Researcher: Which surface does this nanobody cover on its target, a PqqD family protein from Rhodothermales?

Modeller: A largely nonpolar helical face, rich in alanine, and the edge of a neighbouring strand. All structures and binding effects here are computed and may be mistaken.

Researcher: The target sequence is MPTTLPPDTPLRRSDRAMHADVNGTAVMLDVEGGQYYGLNEVGTHIWGLLDAPATPAEIAADLPRHFAVEPAEAEAATWAFLADLLDRGMIEPA

The starting binder is QVQLQESGGGLVQPGGSLRLSCAASGSSVSFYPMGWYRQAPGKQRELVAAISSVGDTNYADSVKGRFTISRDNAKNTVYLQMNSLKPEDTAVYYCTASGPFINIQYWGQGTQVTVSS

This is the structural model for those sequences.
């Protein structure tokens, strides 16, 4: 069975994730793994939305309001991005 | 998690053609920037071709006009068509996908291409 991220499950930033803003983009530290990740403009925006719990569906719906992106493209990229962060412990179910 | 598997490498004569395939699982290739890198023995890995999530392509100068990157979303596969092959194209070729919005890189295990007379 393929694993999917439930569209209505709120997600939040993990307490174990640290970040810094560098010239309008976020750089994240995975404290447990010791890895740095750079977010681009869109990733930084999504990370900002997660200052409070948000669902994958809410995040995907927000992107076309701020960026020139097709809604279906935004949805798929959002799911991939959130899954990447979840797999690395940067976000968690709220 | 995106997992990538290359195929289609082999031995080919100079001037010949070869098509590499990169089958993906765990997610759709249509939403990832995808690319091919190559590494010859004793050399650094170098970008060969890239295709963005919206279909824009980019090529190394050494392969422009000879190589074509493409994507087949129905098969969840990325291709590299290599024409007019030269001995200097000999390398292990790696498929790659970039995480959207974040600097995470996924890599295949590589497929060998050998161009020899």
């Amino acid at each position: 069975m393929p694993t999917t991220l439930p569209p209505d499950t709120p997600l939040r930033r993990s307490d174990r994730a640290m970040h810094a803003d560098v010239n309008g983009t976020a750089v994240m530290l995975d404290v447990e793994g010791g890895q740095y990740y750079g977010l681009n403009e869109v990733g930084t925006h999504i990370w900002g939305l997660l200052d409070a719990p948000a669902t994958p569906a809410e995040i995907a719906a927000d992107l076309p309001r701020h960026f020139a992106v097709e809604p279906a493209e935004a949805e798929a990229a959002t799911w991939a991005f959130l899954a990447d962060l979840l797999d690395r412990g940067m976000i968690e179910p709220a | 998690q995106v997992q990538l598997q290359e195929s289609g490498g082999g031995l080919v004569q100079p001037g010949g053609s070869l098509r590499l395939s990169c089958a993906a699982s765990g997610s759709s290739v249509s939403f990832y920037p995808m690319g091919w890198y190559r590494q010859a023995p004793g050399k650094q890995r170098e970008l060969v071709a890239a295709i963005s999530s919206v279909g824009d392509t980019n090529y190394a100068d050494s392969v422009k006009g000879r190589f074509t990157i493409s994507r087949d979303n129905a098969k969840n596969t990325v291709y590299l068509q290599m024409n007019s092959l030269k001995p200097e194209d000999t390398a292990v070729y790696y498929c790659t996908a970039s995480g959207p919005f974040i600097n995470i890189q996924y890599w295949g295990q590589g497929t060998q291409v050998t161009v020899s007379s």

Numbering is sequential along each chain, without an antibody scheme. The first trial is S53I/V54Q/I104P. Binder S53 grazes target E73, V54 rests against it, and I104 meets target Y37 and R88. Which way would predicted binding move?

Modeller: Downward, most likely, so the starting design remains the parent, the best so far. No reliable pose emerges. Proline may distort CDR3, but the three substitutions cannot be separated.

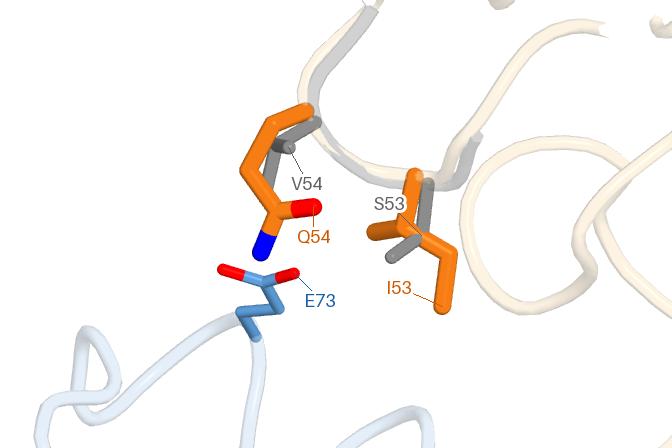
S53I/V54Q near target E73, with old side chains gray, new ones orange and target residues blue. Only one of the repeated predictions is pictured each time, with dashes for its possible hydrogen bonds; some don't hold up in repeat predictions, and the text doesn't count them.

Researcher: Next is F31Y/S52T/I102L. Binder F31 touches target A76, S52 has no stable contact, and I102 lies against target Y37, L39 and F81. How does predicted affinity change?

Modeller: It falls. These are conservative substitutions, but the pose is too uncertain to explain the loss.

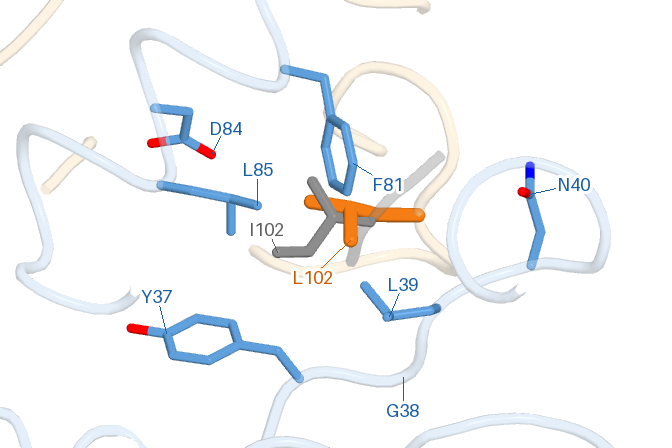
I102L near target Y37, L39 and F81.

Researcher: Binder F31, Y32 and P100 cover target A76, A77 and A80. Does F31H/Y32L/P100D weaken or strengthen modelled binding?

Modeller: It weakens modelled binding and leaves no dependable pose. Burying aspartate against alanines could be costly, though that is only one candidate.

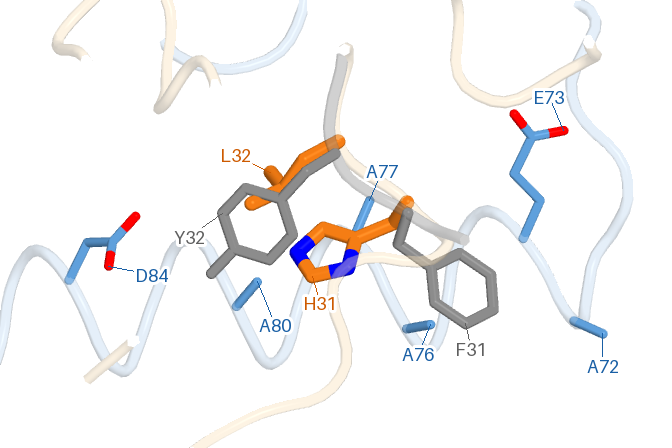
F31H/Y32L near target A76, A77 and A80.

Researcher: Binder F101 hydrogen-bonds backbone to backbone with target N40 and nestles among V42, G43, I46, L63, A77 and F81. Would you keep F101L or drop it?

Modeller: Drop it; predicted binding suffers. The placement is uncertain, but with these neighbours a smaller side chain may leave the pocket underfilled.

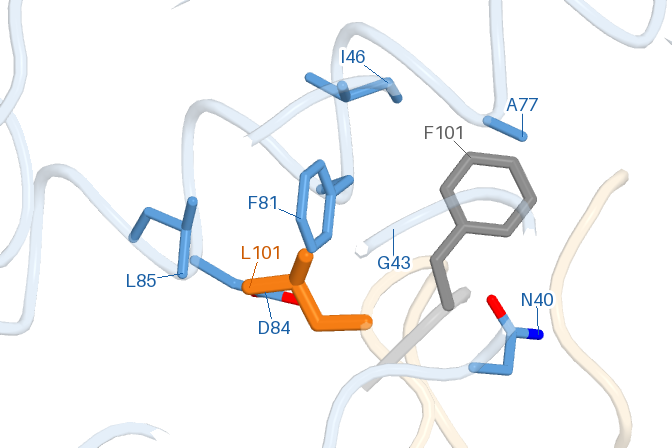
F101L near target N40, I46 and F81.

Researcher: Assume G99V/F101Y/I102Y. Binder G99 brushes target D84, while F101 and I102 both touch target F81. Is binding predicted to drop?

Modeller: Yes, it is predicted to drop, with no trustworthy pose. Extra bulk and two hydroxyls might fit this nonpolar patch poorly.

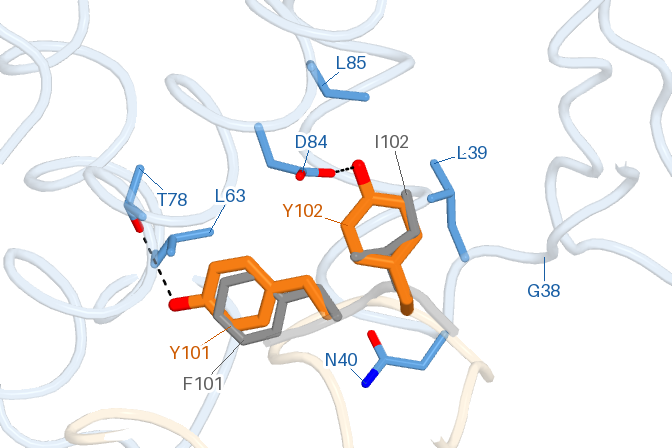
F101Y/I102Y near target L39, N40 and L63.

Researcher: Binder P100 sits on target A77 and A80. True or false: P100L would favor binding in the model.

Modeller: False; it is predicted to disfavor binding. The pose is unresolved, but proline restricts the backbone and may hold CDR3 in a useful shape.

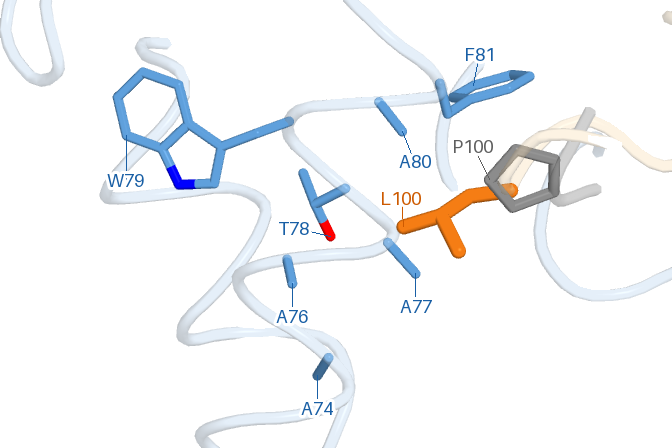
P100L near target A77 and A80.

Researcher: If the parent acquires F31L, replacing the ring that touches target A76, where does predicted binding go?

Modeller: Most likely down. No clear pose supports an explanation, though leucine offers less flat surface to lay against a helix.

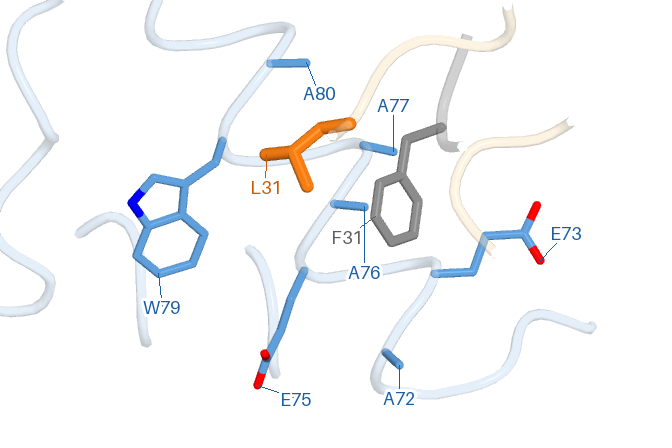
F31L near target A76 and A80.

Researcher: And what does F31W, at that same contact with A76, do to predicted affinity?

Modeller: It rises sharply, making this the new parent. Binder W31 lies against target W79, A80 and A83. Binder V54 also gains target A72, while F101 stops packing against N40. The broader ring probably covers more of the helix, where short alanine side chains leave room.

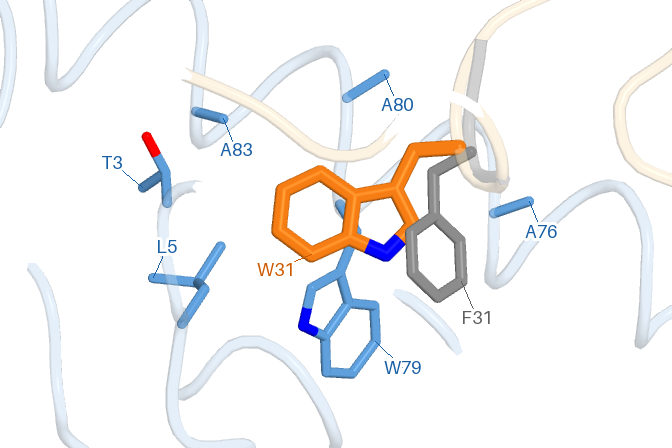
F31W near target W79, A80 and A83.

Researcher: Binder S27 skims target P2, T3 and A83, G99 grazes D84, and F101 fills its pocket. Does S27V/G99N/F101L strengthen or weaken predicted binding?

Modeller: Predicted binding weakens greatly. Without a credible pose, the contacts cannot say why.

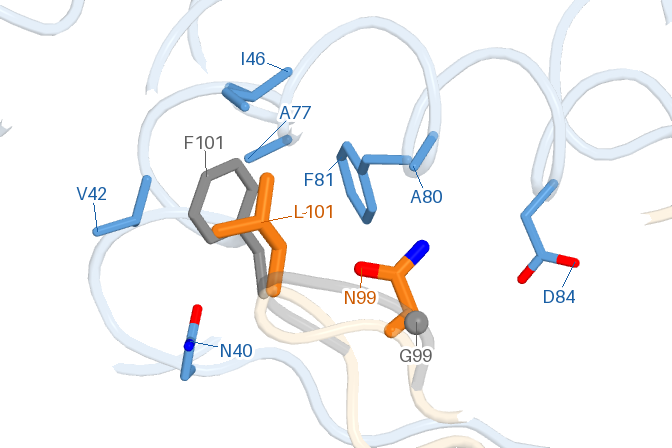
G99N/F101L near target N40, F81 and D84.

Researcher: Keep or drop W31F/S53A/F101L? Binder W31 covers target W79, A80 and A83, S53 brushes E73 and A76, and F101 occupies the pocket.

Modeller: Drop it; predicted binding suffers badly, and no firm pose emerges. Undoing the tryptophan gain plausibly contributes.

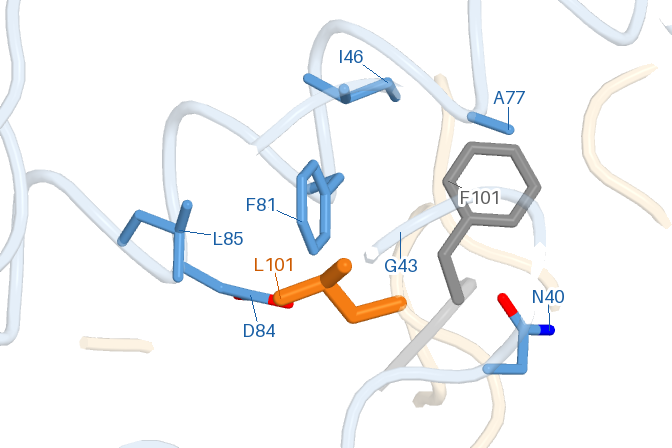
F101L near target N40, I46 and F81.

Researcher: Suppose G99K/P100F/I102H. Binder G99 is by target D84, P100 on A77 and A80, and I102 on Y37, L39 and F81. Is a drop in binding predicted?

Modeller: Yes, a large one. The pose is indeterminate. Losing proline or putting polar histidine on a greasy patch could each matter.

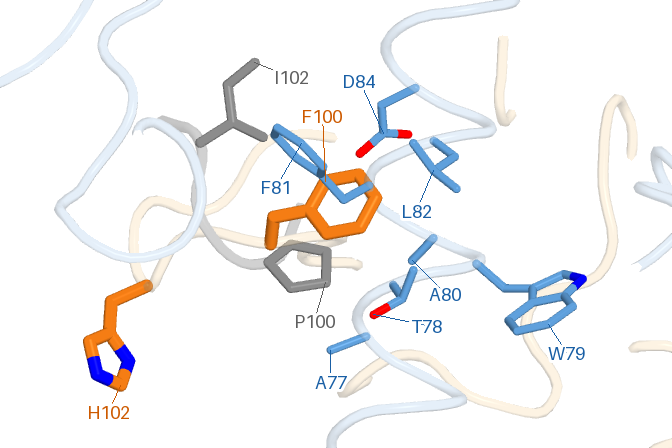
P100F/I102H near target A77, A80 and F81.

Researcher: True or false: G99N/F101L/I102L would favor predicted binding. Again, binder G99 barely reaches target D84, and F101 and I102 share F81.

Modeller: True, and it becomes the parent. Binder N99 hydrogen-bonds to target D84 and the backbone of A80. L101 keeps the N40 backbone bond but loses I46 and L63, while L102 touches L39, F81 and L85. Binder P100 trades its A80 contact for a backbone hydrogen bond to N40. All three substitutions appear in earlier losing variants, so they probably depend on their context, perhaps settling the loop together.

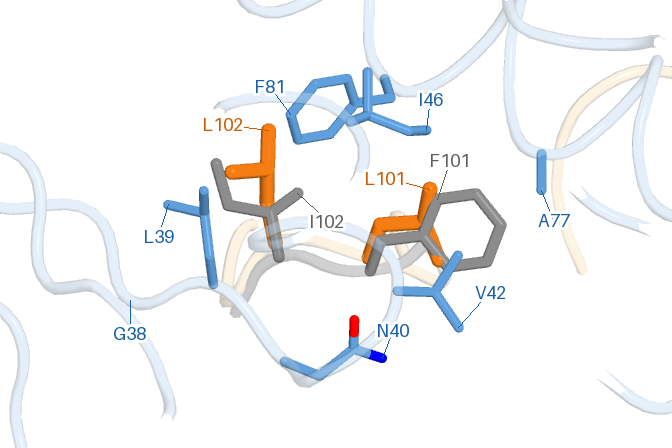
F101L/I102L near target L39, N40 and F81.

Researcher: Binder S52 has no lasting target contact. Which direction would S52T take predicted binding?

Modeller: Probably nowhere, so the parent stays. Threonine makes no stable contact either, which presumably leaves its extra methyl with little to do.

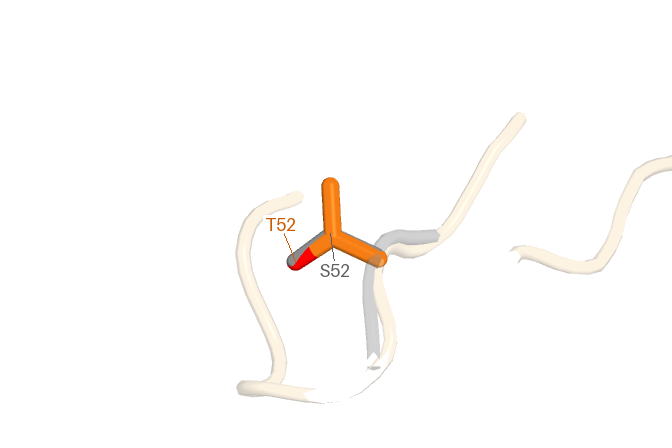
S52T, with no target residue close enough to draw.

Researcher: Describe predicted affinity after S27V/S28N/S53A. Binder S27 grazes target T3, S28 has no steady partner, and S53 skims E73 and A76.

Modeller: It rises, and these substitutions carry forward. Binder V27 and V2 now meet target M1, N28 hydrogen-bonds to the backbone of T3, and W31 adds T4. Binder Y32 gains a bond to the A80 backbone, while A53 only brushes A76. Some contacts go, including binder N103's backbone bond with target G38. Engaging the target's N-terminal segment may outweigh those losses, though no substitution is isolated.

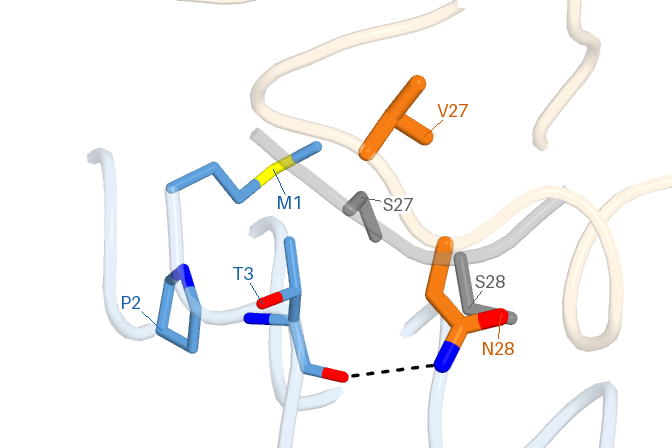
S27V/S28N near target M1, P2 and T3.

Researcher: Binder I104 now rests on target Y37 and D84. Does I104K weaken or strengthen modelled binding?

Modeller: Modelled binding weakens sharply. The lysine ends up near target R88, and binder Y32 loses its bond to A80. Repulsion between positive charges and lost nonpolar packing are likely causes, despite the acidic D84 nearby.

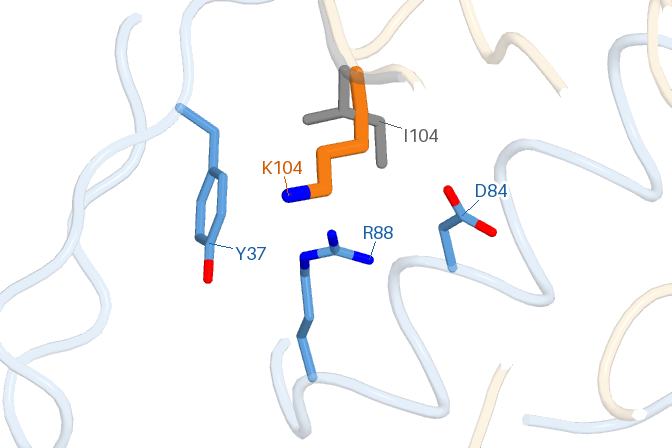
I104K near target Y37, D84 and R88.

Researcher: Would you keep W31N/N99V/Y106F? Binder W31 spans the target's helix and N-terminal segment, N99 hydrogen-bonds to A80 and D84, and Y106 to D84 and R88.

Modeller: Drop it; predicted binding is far poorer. The binder shifts pose, with N31 barely reaching target A76, V99 on A77, and F106 on A80 and D84. Losing both the broad ring and those hydrogen bonds probably costs it, in unknown shares.

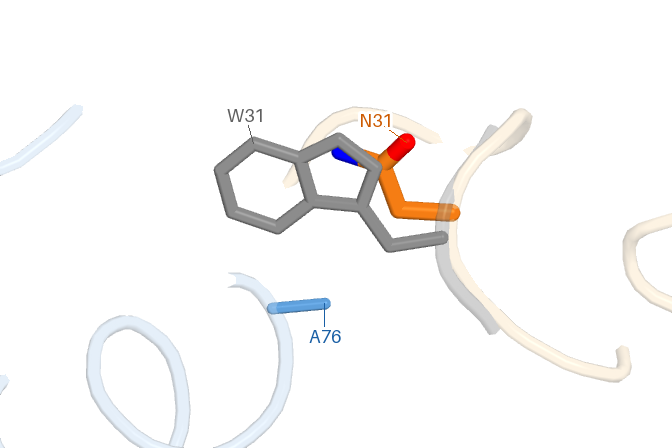
W31N near target A76.

Researcher: Assume L102G, where the binder's leucine contacts target Y37, L39, F81, D84 and L85. Is binding predicted to drop?

Modeller: Yes, a steep drop is predicted, with no convincing pose. Glycine probably leaves that patch uncovered and loosens the loop.

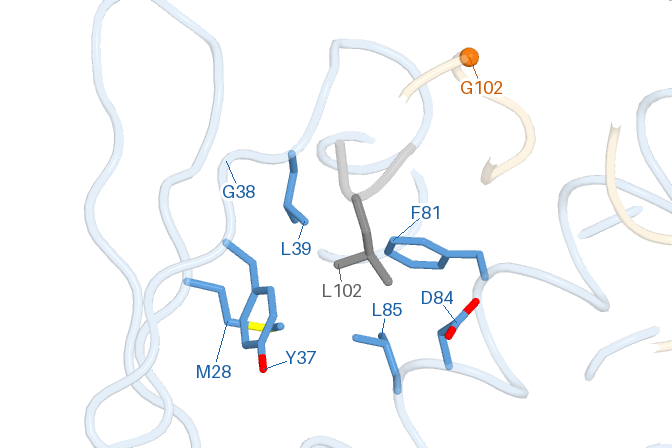
L102G near target Y37, L39, F81 and L85.

Researcher: Which design comes out best, and what does this target want?

Modeller: The best carries S27V/S28N/F31W/S53A/G99N/F101L/I102L. It is predicted to bind far better than the start, with a confidently modelled interface.

Its sequence is QVQLQESGGGLVQPGGSLRLSCAASGVNVSWYPMGWYRQAPGKQRELVAAISAVGDTNYADSVKGRFTISRDNAKNTVYLQMNSLKPEDTAVYYCTASNPLLNIQYWGQGTQVTVSS

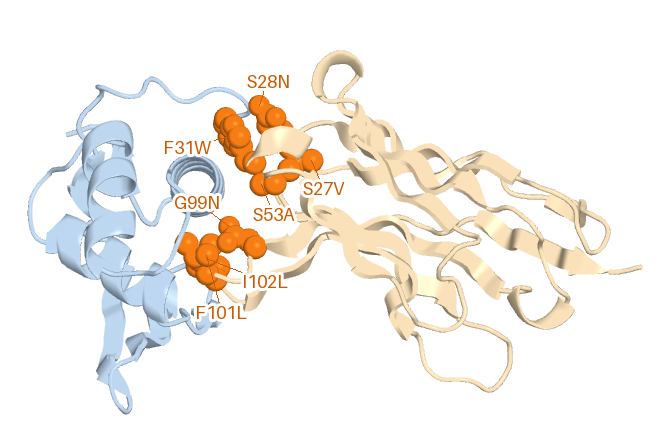
The final complex, target pale blue and binder pale orange, with side chains that differ from the start as orange spheres.

Modeller: The predictions favor a broad aromatic at binder position 31, with tryptophan over target W79, A80 and A83. In CDR3 they favor proline at 100 and nonpolar side chains at 101, 102 and 104, covering the patch around target Y37, L39, V42 and F81. Leucine at 101 comes out ahead only alongside N99 and L102.

Around that core, the favored design has hydrogen-bonding side chains at binder 32, 99 and 106 for target D84, and V27 and N28 against the target's N-terminal segment, though their individual contributions are unresolved. The predictions argue against shrinking position 31, replacing P100, stripping the side chain from 102, or placing a positive charge at 104 beside target R88.